# Designing an antibody against a bacterial GIY-YIG nuclease family protein

How does an antibody grip a stretch of protein that offers mostly small side chains and bare backbone? The site on this target, a bacterial GIY-YIG nuclease family protein, combines such a C-terminal tail with neighbouring strands and helices. Its nonpolar groups invite burial, while its peptide groups need hydrogen-bond partners if they give up water.

Target sequence: MSWFTYLVECSDGSYYVGITKDLASRVAEHNAGKGASWTRIRRPVKLRFAQPFPSKSDARKREAEIKGWRREKKEALWRSAVNVLGSPG

Starting antibody Fv: VH: EVQLVESGGGVVQPGRSLRLSCAASGFTSDSYSDHWVRQAPGKGLEWVAVIFVKGGYIYYADSVKGRFTISRDNSKSTLYLQMNNLRAEDTAVYYCARDLGGYGSGSPYNPWALAYWGQGTLVTVSS VL: QSVLTQPPSVSAAPGQKVTISCSGSSSNIGYGEVSWYQQLPGTAPKLLIYDDNKRPSGIPDRFSGSKSGTSATLGITGLQTGDEADYYCGTLDLSKITLVFGGGTKLTVL

Structure prediction before any mutation:
């Protein structure tokens, strides 16, 4: 049903934004070196943010929006109320 | 003083429907998640469903998908669980629960840590 | 059938200590933060530990939590007869975006 726009923190502190239907599977792909070229050499990655959408198109619009943000604005995502993962201390 | 109070439990036959309510009072946060958790007599806790106030996101346990519907009426501060096509294995005490609340104080926010619980309402599905 | 595995029961004498284990997988305990709940006989569950090792206000420090890999542990020291209860671990399961509980552990204080 849901597509997710997600953000992972890479081992060098950089952020990668993507979309997926399966968060656990996608994070495992990144950590196995089968994800994106950016994350392959910056493993392990940690899932920090996920926001559900009813369609792939909506998730891609949000992905594109977030990719254009400054680092500080991206970091605010995981403390936001739209993050279904929460922000554990 | 914060409070969650469940109501609507009772004895019903298999295949019938029942609607549970959970009235919330005393809470000041507008950013939280509300959950239903059930416990069959003599058994452990089983999570049933969640609704997030922000975004309206809803998730269900596999055992209830397609039969149960979680919803809220924010004007009444009331959480609902509509239970259709009830089965004997749905017999349980049903609790509503709320997470620790949203941000605003700088404290961590975890929608999967259930800080507030009602007293429970018993649903018995028996033929 | 619980997703997380706990021992069915544990026991110890007043004043002693006990630990309760909770075993899961990479998609639940290995990812998410673990909470522990105490359920006294005839009552609703009560949050005892959240975010692996944090205590809500009013929970004494003789209750502690820890996590390593895909396992979590609740520690209780200075056991009192009032600690007799069922204890449950719980956490997010990332694979289905659900909350999962352990099967519960009955603590008897003898």

All structures and changes in binding described here come from prediction, not from measurement. Numbering is sequential along each chain. Antibody residues carry VH or VL, and unprefixed residues belong to the target. Each mutant is built from and compared with the template, the best design so far.

## VH tryptophan 112 to phenylalanine

In CDR-H3, VH Trp112 hydrogen-bonds to the backbone of Val84. With phenylalanine, predicted binding is far weaker, and the template stays. The mutant cannot be placed reliably on the target. Phenylalanine lacks the indole NH and is smaller, so the lost donor, the lost bulk or both may be responsible.

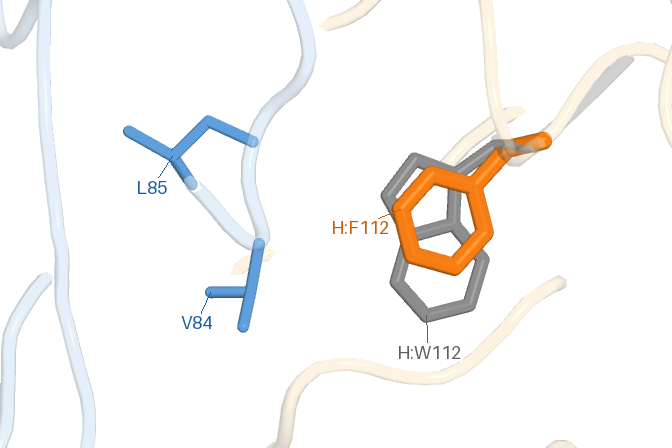
VH tryptophan 112 to phenylalanine near Val84 and Leu85, overlaid on the template's pose, with the old side chain gray, the new one orange and target residues blue. Each close-up shows one of several predicted models, with close polar atoms joined by dashes; the description keeps to bonds found in a majority of the models.

## VL leucine 94 to phenylalanine

VL Leu94, in CDR-L3, rests against Leu23, Ala24 and Leu47. Computed binding hardly moves, so leucine stays. The ring meets the same residues, and VL Ile97 gains contact with Val84. This nonpolar patch apparently accepts either shape.

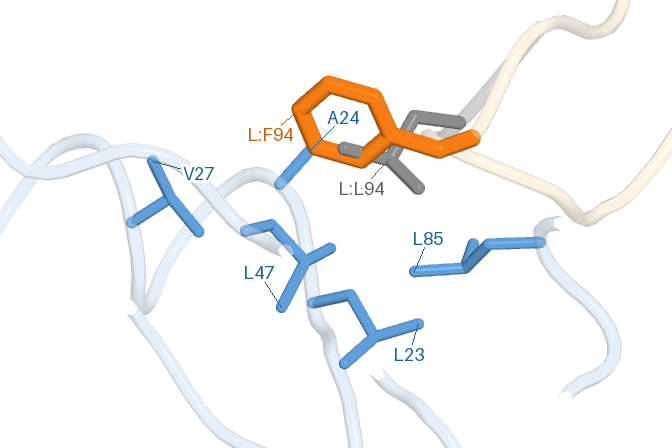
VL leucine 94 to phenylalanine, with Leu23, Ala24 and Leu47.

## VH serine 31 to aspartate

VH Ser31 of CDR-H1 only grazes Ala81. The mutant ranks level with the template and is set aside. Aspartate is just as peripheral, and its charge probably remains in water.

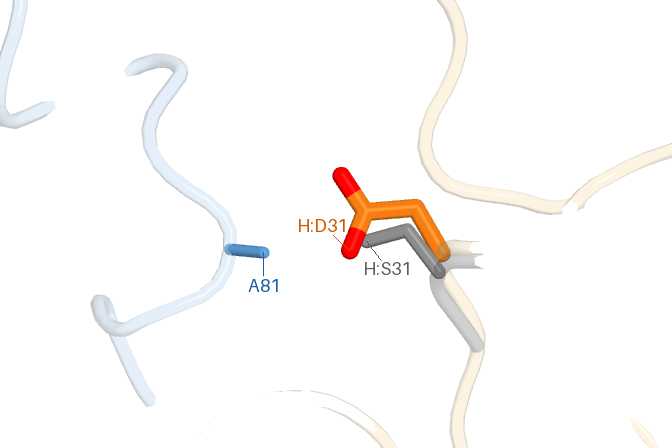
VH serine 31 to aspartate, with Ala81.

## VH glycine 102 to alanine and VH proline 108 to lysine

Both positions lie in CDR-H3: VH Gly102 has no lasting target contact, and VH Pro108 brushes Ser87. Predicted binding is stronger, and this mutant becomes the template.

VH Ala102 still makes no steady contact, while VH Lys108 reaches Gly89, and VL Glu33 loses its contact with Pro88. Lysine may suit the negative charge at the chain's end, or alanine may stiffen the loop. The pairing prevents crediting either.

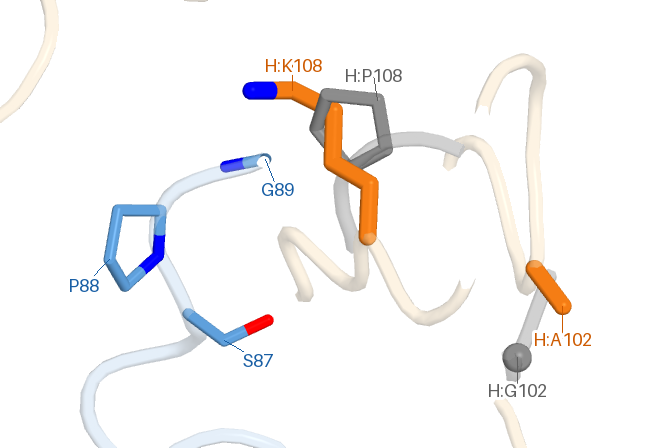
VH proline 108 to lysine and VH glycine 102 to alanine, with Ser87, Pro88 and Gly89.

## VH serine 107 to histidine and VL glutamate 33 to tyrosine

VH Ser107 in CDR-H3 uses its backbone to hydrogen-bond with Ser87, while VL Glu33 in CDR-L1 now has no stable partner on the target. Computed binding goes up, and both substitutions enter the template.

VH His107 keeps the backbone bond and leans on Arg79, and VL Tyr33 covers Pro88 and Gly89. Elsewhere, VH Tyr57 hydrogen-bonds to Gln51, VH Lys108 bonds to the Gly89 backbone, and VH Asn110 meets Pro88, although VH Tyr109 leaves Ala81. Aromatic rings sit well against proline, and fuller enclosure of the tail plausibly explains the pair's gain.

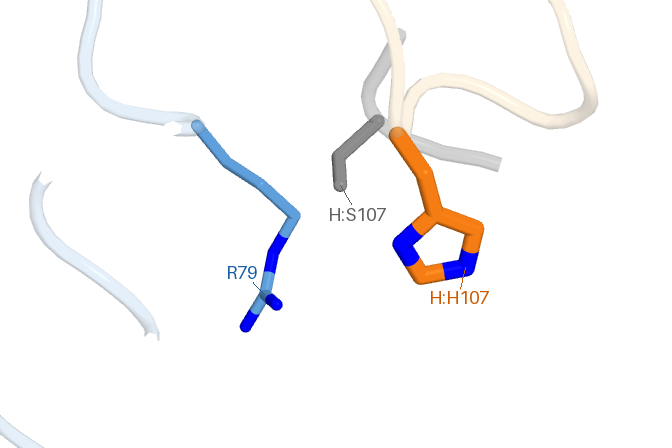
VH serine 107 to histidine, with Arg79.

## VH tyrosine 57 to glycine and VH tryptophan 112 to serine

VH Tyr57 of CDR-H2 bonds to Gln51 and lies against Pro52, Val82 and Val84, and VH Trp112 bonds to the Val84 backbone. The calculation strongly disfavors this mutant, which is dropped. No dependable pose emerges. Since replacing the tryptophan alone was already very costly, this says little about position 57.

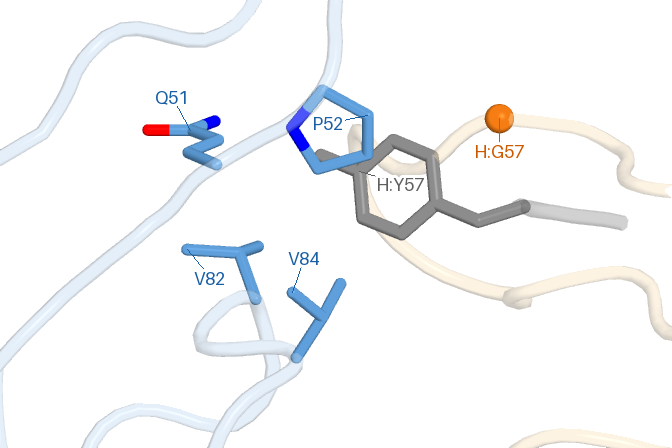
VH tyrosine 57 to glycine, with Gln51, Pro52, Val82 and Val84.

## VL leucine 92 to asparagine

In CDR-L3, VL Leu92 sits against Leu85. The mutant ranks far worse, so leucine is kept.

Asparagine makes no steady contact. VH Lys108 loses its bond to Gly89, VH Asn110 leaves Pro88 and VL Tyr33 leaves Gly89, despite new contacts from VH Lys108 to Pro88 and VH Tyr109 to Ala81. A polar amide is a poor neighbour for Leu85, and the mismatch seems to unsettle the tail beyond it.

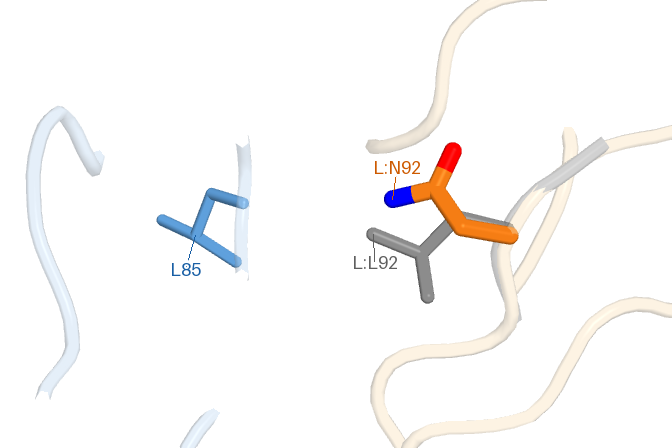
VL leucine 92 to asparagine, with Leu85.

## VH tyrosine 109 to isoleucine

VH Tyr109 in CDR-H3 hydrogen-bonds through its backbone to Ser87. Here predicted binding is weaker, and the template stands.

Isoleucine keeps the backbone-to-backbone bond but loses the other link to Ser87. The bonds from VH His107 to Ser87 and VH Lys108 to Gly89 also disappear, as does the VH Asn110 contact with Pro88. A β-branched side chain may distort the loop that presents these groups.

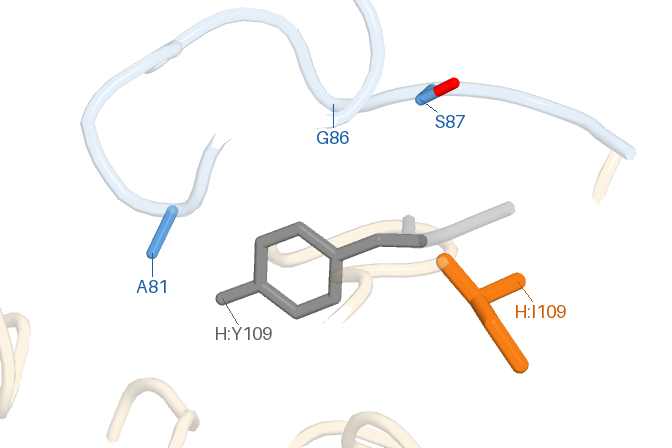
VH tyrosine 109 to isoleucine, with Ala81, Gly86 and Ser87.

## VH tyrosine 59 to phenylalanine

VH Tyr59, in CDR-H2, touches Phe4. Computed binding goes up sharply, making this the new template.

Phenylalanine contacts Pro52 and Val84 as well as Phe4, and VL Ile97 reaches Leu23. A hydroxyl is costly to bury without a partner, so removing it probably lets the ring settle into this nonpolar cluster.

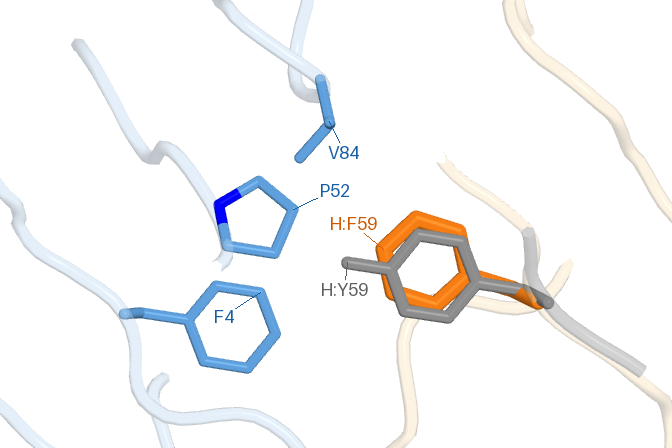
VH tyrosine 59 to phenylalanine, with Phe4, Pro52 and Val84.

## VH phenylalanine 52 to tyrosine

Also in CDR-H2, VH Phe52 lies against Val84. Predicted binding is essentially unchanged, and phenylalanine remains. Tyrosine keeps the contact and adds a hydrogen bond to the Val84 backbone, which may only repay the cost of taking its hydroxyl out of water.

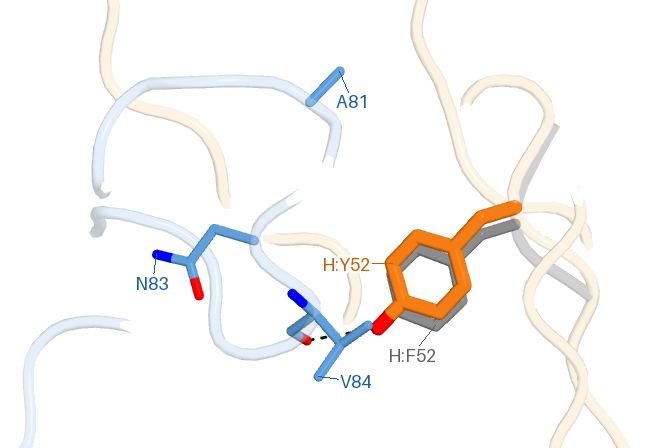
VH phenylalanine 52 to tyrosine, with Ala81, Asn83 and Val84.

## VL tyrosine 31 to isoleucine

VL Tyr31 of CDR-L1 bonds through its backbone to Lys46, hydrogen-bonds to the Leu47 backbone and rests on Leu47. The substitution is expected to hurt and is not kept.

Isoleucine has no lasting target contact. VL Lys54 also loses a bond to the Gly89 backbone, and VL Ile97 leaves Leu23. The shorter, branched side chain may be unable to reach the strand.

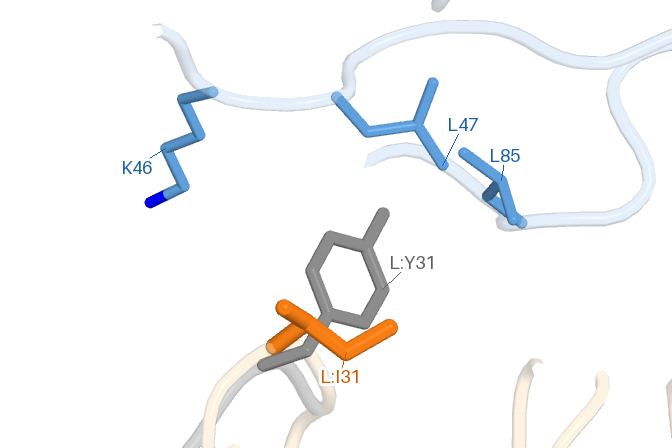
VL tyrosine 31 to isoleucine, with Lys46, Leu47 and Leu85.

## VL tyrosine 31 to phenylalanine

This mutant alters the same tyrosine, with its links to Lys46 and Leu47. It ranks about the same as the template, which is retained. Phenylalanine gives up the hydrogen bonds but touches Leu47 and Leu85. Set beside isoleucine, this suggests that the ring matters more than the hydroxyl.

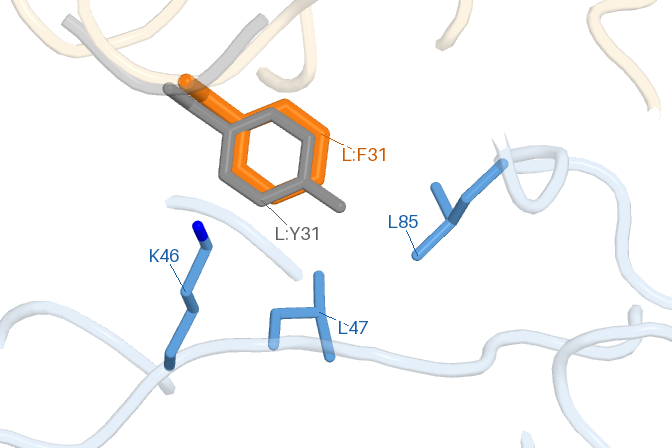
VL tyrosine 31 to phenylalanine, with Lys46, Leu47 and Leu85.

## VH tyrosine 57 to lysine and VH histidine 107 to glycine

In the template, VH Tyr57 spans Gln51, Pro52, Val82 and Val84, while VH His107 touches Arg79 and bonds to Ser87. Computed binding goes down, and neither substitution is adopted.

Lysine holds on to Pro52 and Val84 only, and glycine merely skims Ser87. Glycine may loosen CDR-H3, or lysine may fit poorly; their effects cannot be separated.

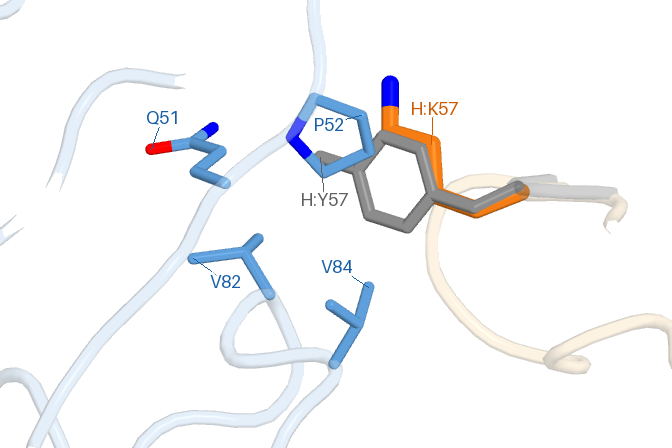
VH tyrosine 57 to lysine, with Gln51, Pro52, Val82 and Val84.

## VH tyrosine 57 to aspartate

Now VH Tyr57 changes alone, putting its Gln51 bond and nonpolar contacts at stake. The calculation shows no clear preference, so tyrosine stays.

Aspartate touches only Pro52, and the contacts do not explain why losing so much costs so little. The ring is apparently dispensable, which hints that the partner substitutions contributed to the earlier losses involving this position.

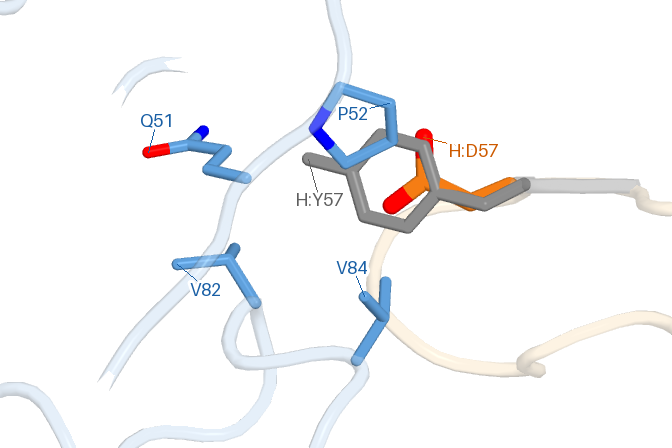
VH tyrosine 57 to aspartate, with Gln51, Pro52, Val82 and Val84.

## VH phenylalanine 59 to leucine

VH Phe59 nestles among Phe4, Pro52 and Val84. With leucine the design ranks worse, and the template is unchanged.

Leucine makes no steady contact, and VL Asp51 leaves Pro88. Contacts gained by VH Tyr57 with Gln51 and VL Leu92 with Leu85 do not compensate. Together with the tyrosine comparison, this suggests a need for both a ring's reach and a nonpolar tip.

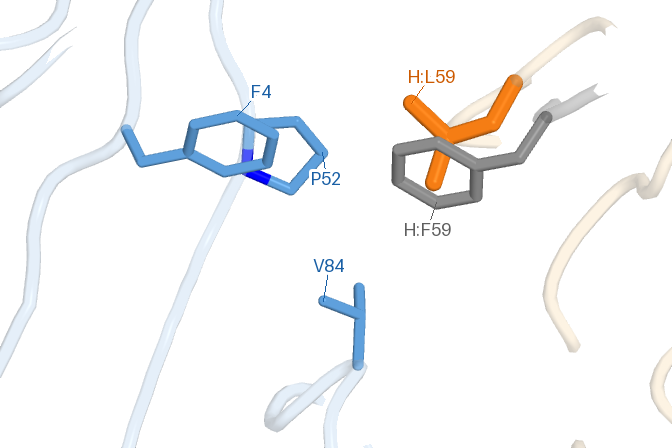
VH phenylalanine 59 to leucine, with Phe4, Pro52 and Val84.

## VH glycine 55 to threonine

VH Gly55 in CDR-H2 has no regular contact with the target. The substitution is favored by the calculation and joins the template. Threonine meets Ala81 and Val82, probably filling space that glycine leaves empty.

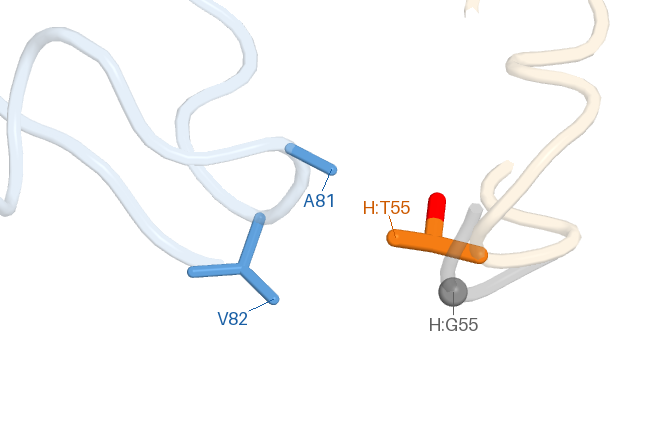
VH glycine 55 to threonine, with Ala81 and Val82.

## The resulting design

This last mutant is the best overall, with a confidently modelled interface and far stronger predicted binding than the start. It carries VH Thr55, VH Phe59, VH Ala102, VH His107, VH Lys108 and VL Tyr33.

Final sequence: VH: EVQLVESGGGVVQPGRSLRLSCAASGFTSDSYSDHWVRQAPGKGLEWVAVIFVKTGYIFYADSVKGRFTISRDNSKSTLYLQMNNLRAEDTAVYYCARDLGAYGSGHKYNPWALAYWGQGTLVTVSS VL: QSVLTQPPSVSAAPGQKVTISCSGSSSNIGYGYVSWYQQLPGTAPKLLIYDDNKRPSGIPDRFSGSKSGTSATLGITGLQTGDEADYYCGTLDLSKITLVFGGGTKLTVL

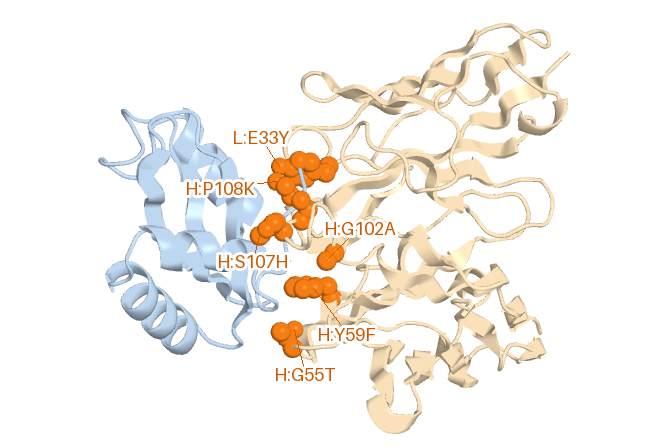
The final complex, with the target pale blue, the antibody pale orange and side chains that differ from the start as orange spheres.

## What this target wants

The predictions favor a binder that surrounds Val84 and Leu85 with nonpolar surface while hydrogen-bonding along the tail. Around Val84, they prefer tryptophan at VH 112 for the backbone, phenylalanine at VH 59 for the cluster with Phe4 and Pro52, and threonine over glycine at VH 55 beside Ala81 and Val82. They also favor leucine at VL 92, although its contact with Leu85 comes and goes, and an aromatic ring at VL 31 against Leu47.

Along Ser87 to Gly89, the calculation favors keeping VH Tyr109 and the CDR-H3 backbone bonds. VH His107 with VL Tyr33, and VH Lys108 with VH Ala102, are supported only as pairs. There is more latitude at VH 31, VH 52, VH 57 and VL 94, each of which accepts an alternative without predicted gain.

The changes to avoid, by these predictions, are shrinking VH Trp112, putting a polar group at VL 92 or on the ring tip at VH 59, and exchanging the rings at VH 59, VH 109 or VL 31 for branched aliphatic side chains.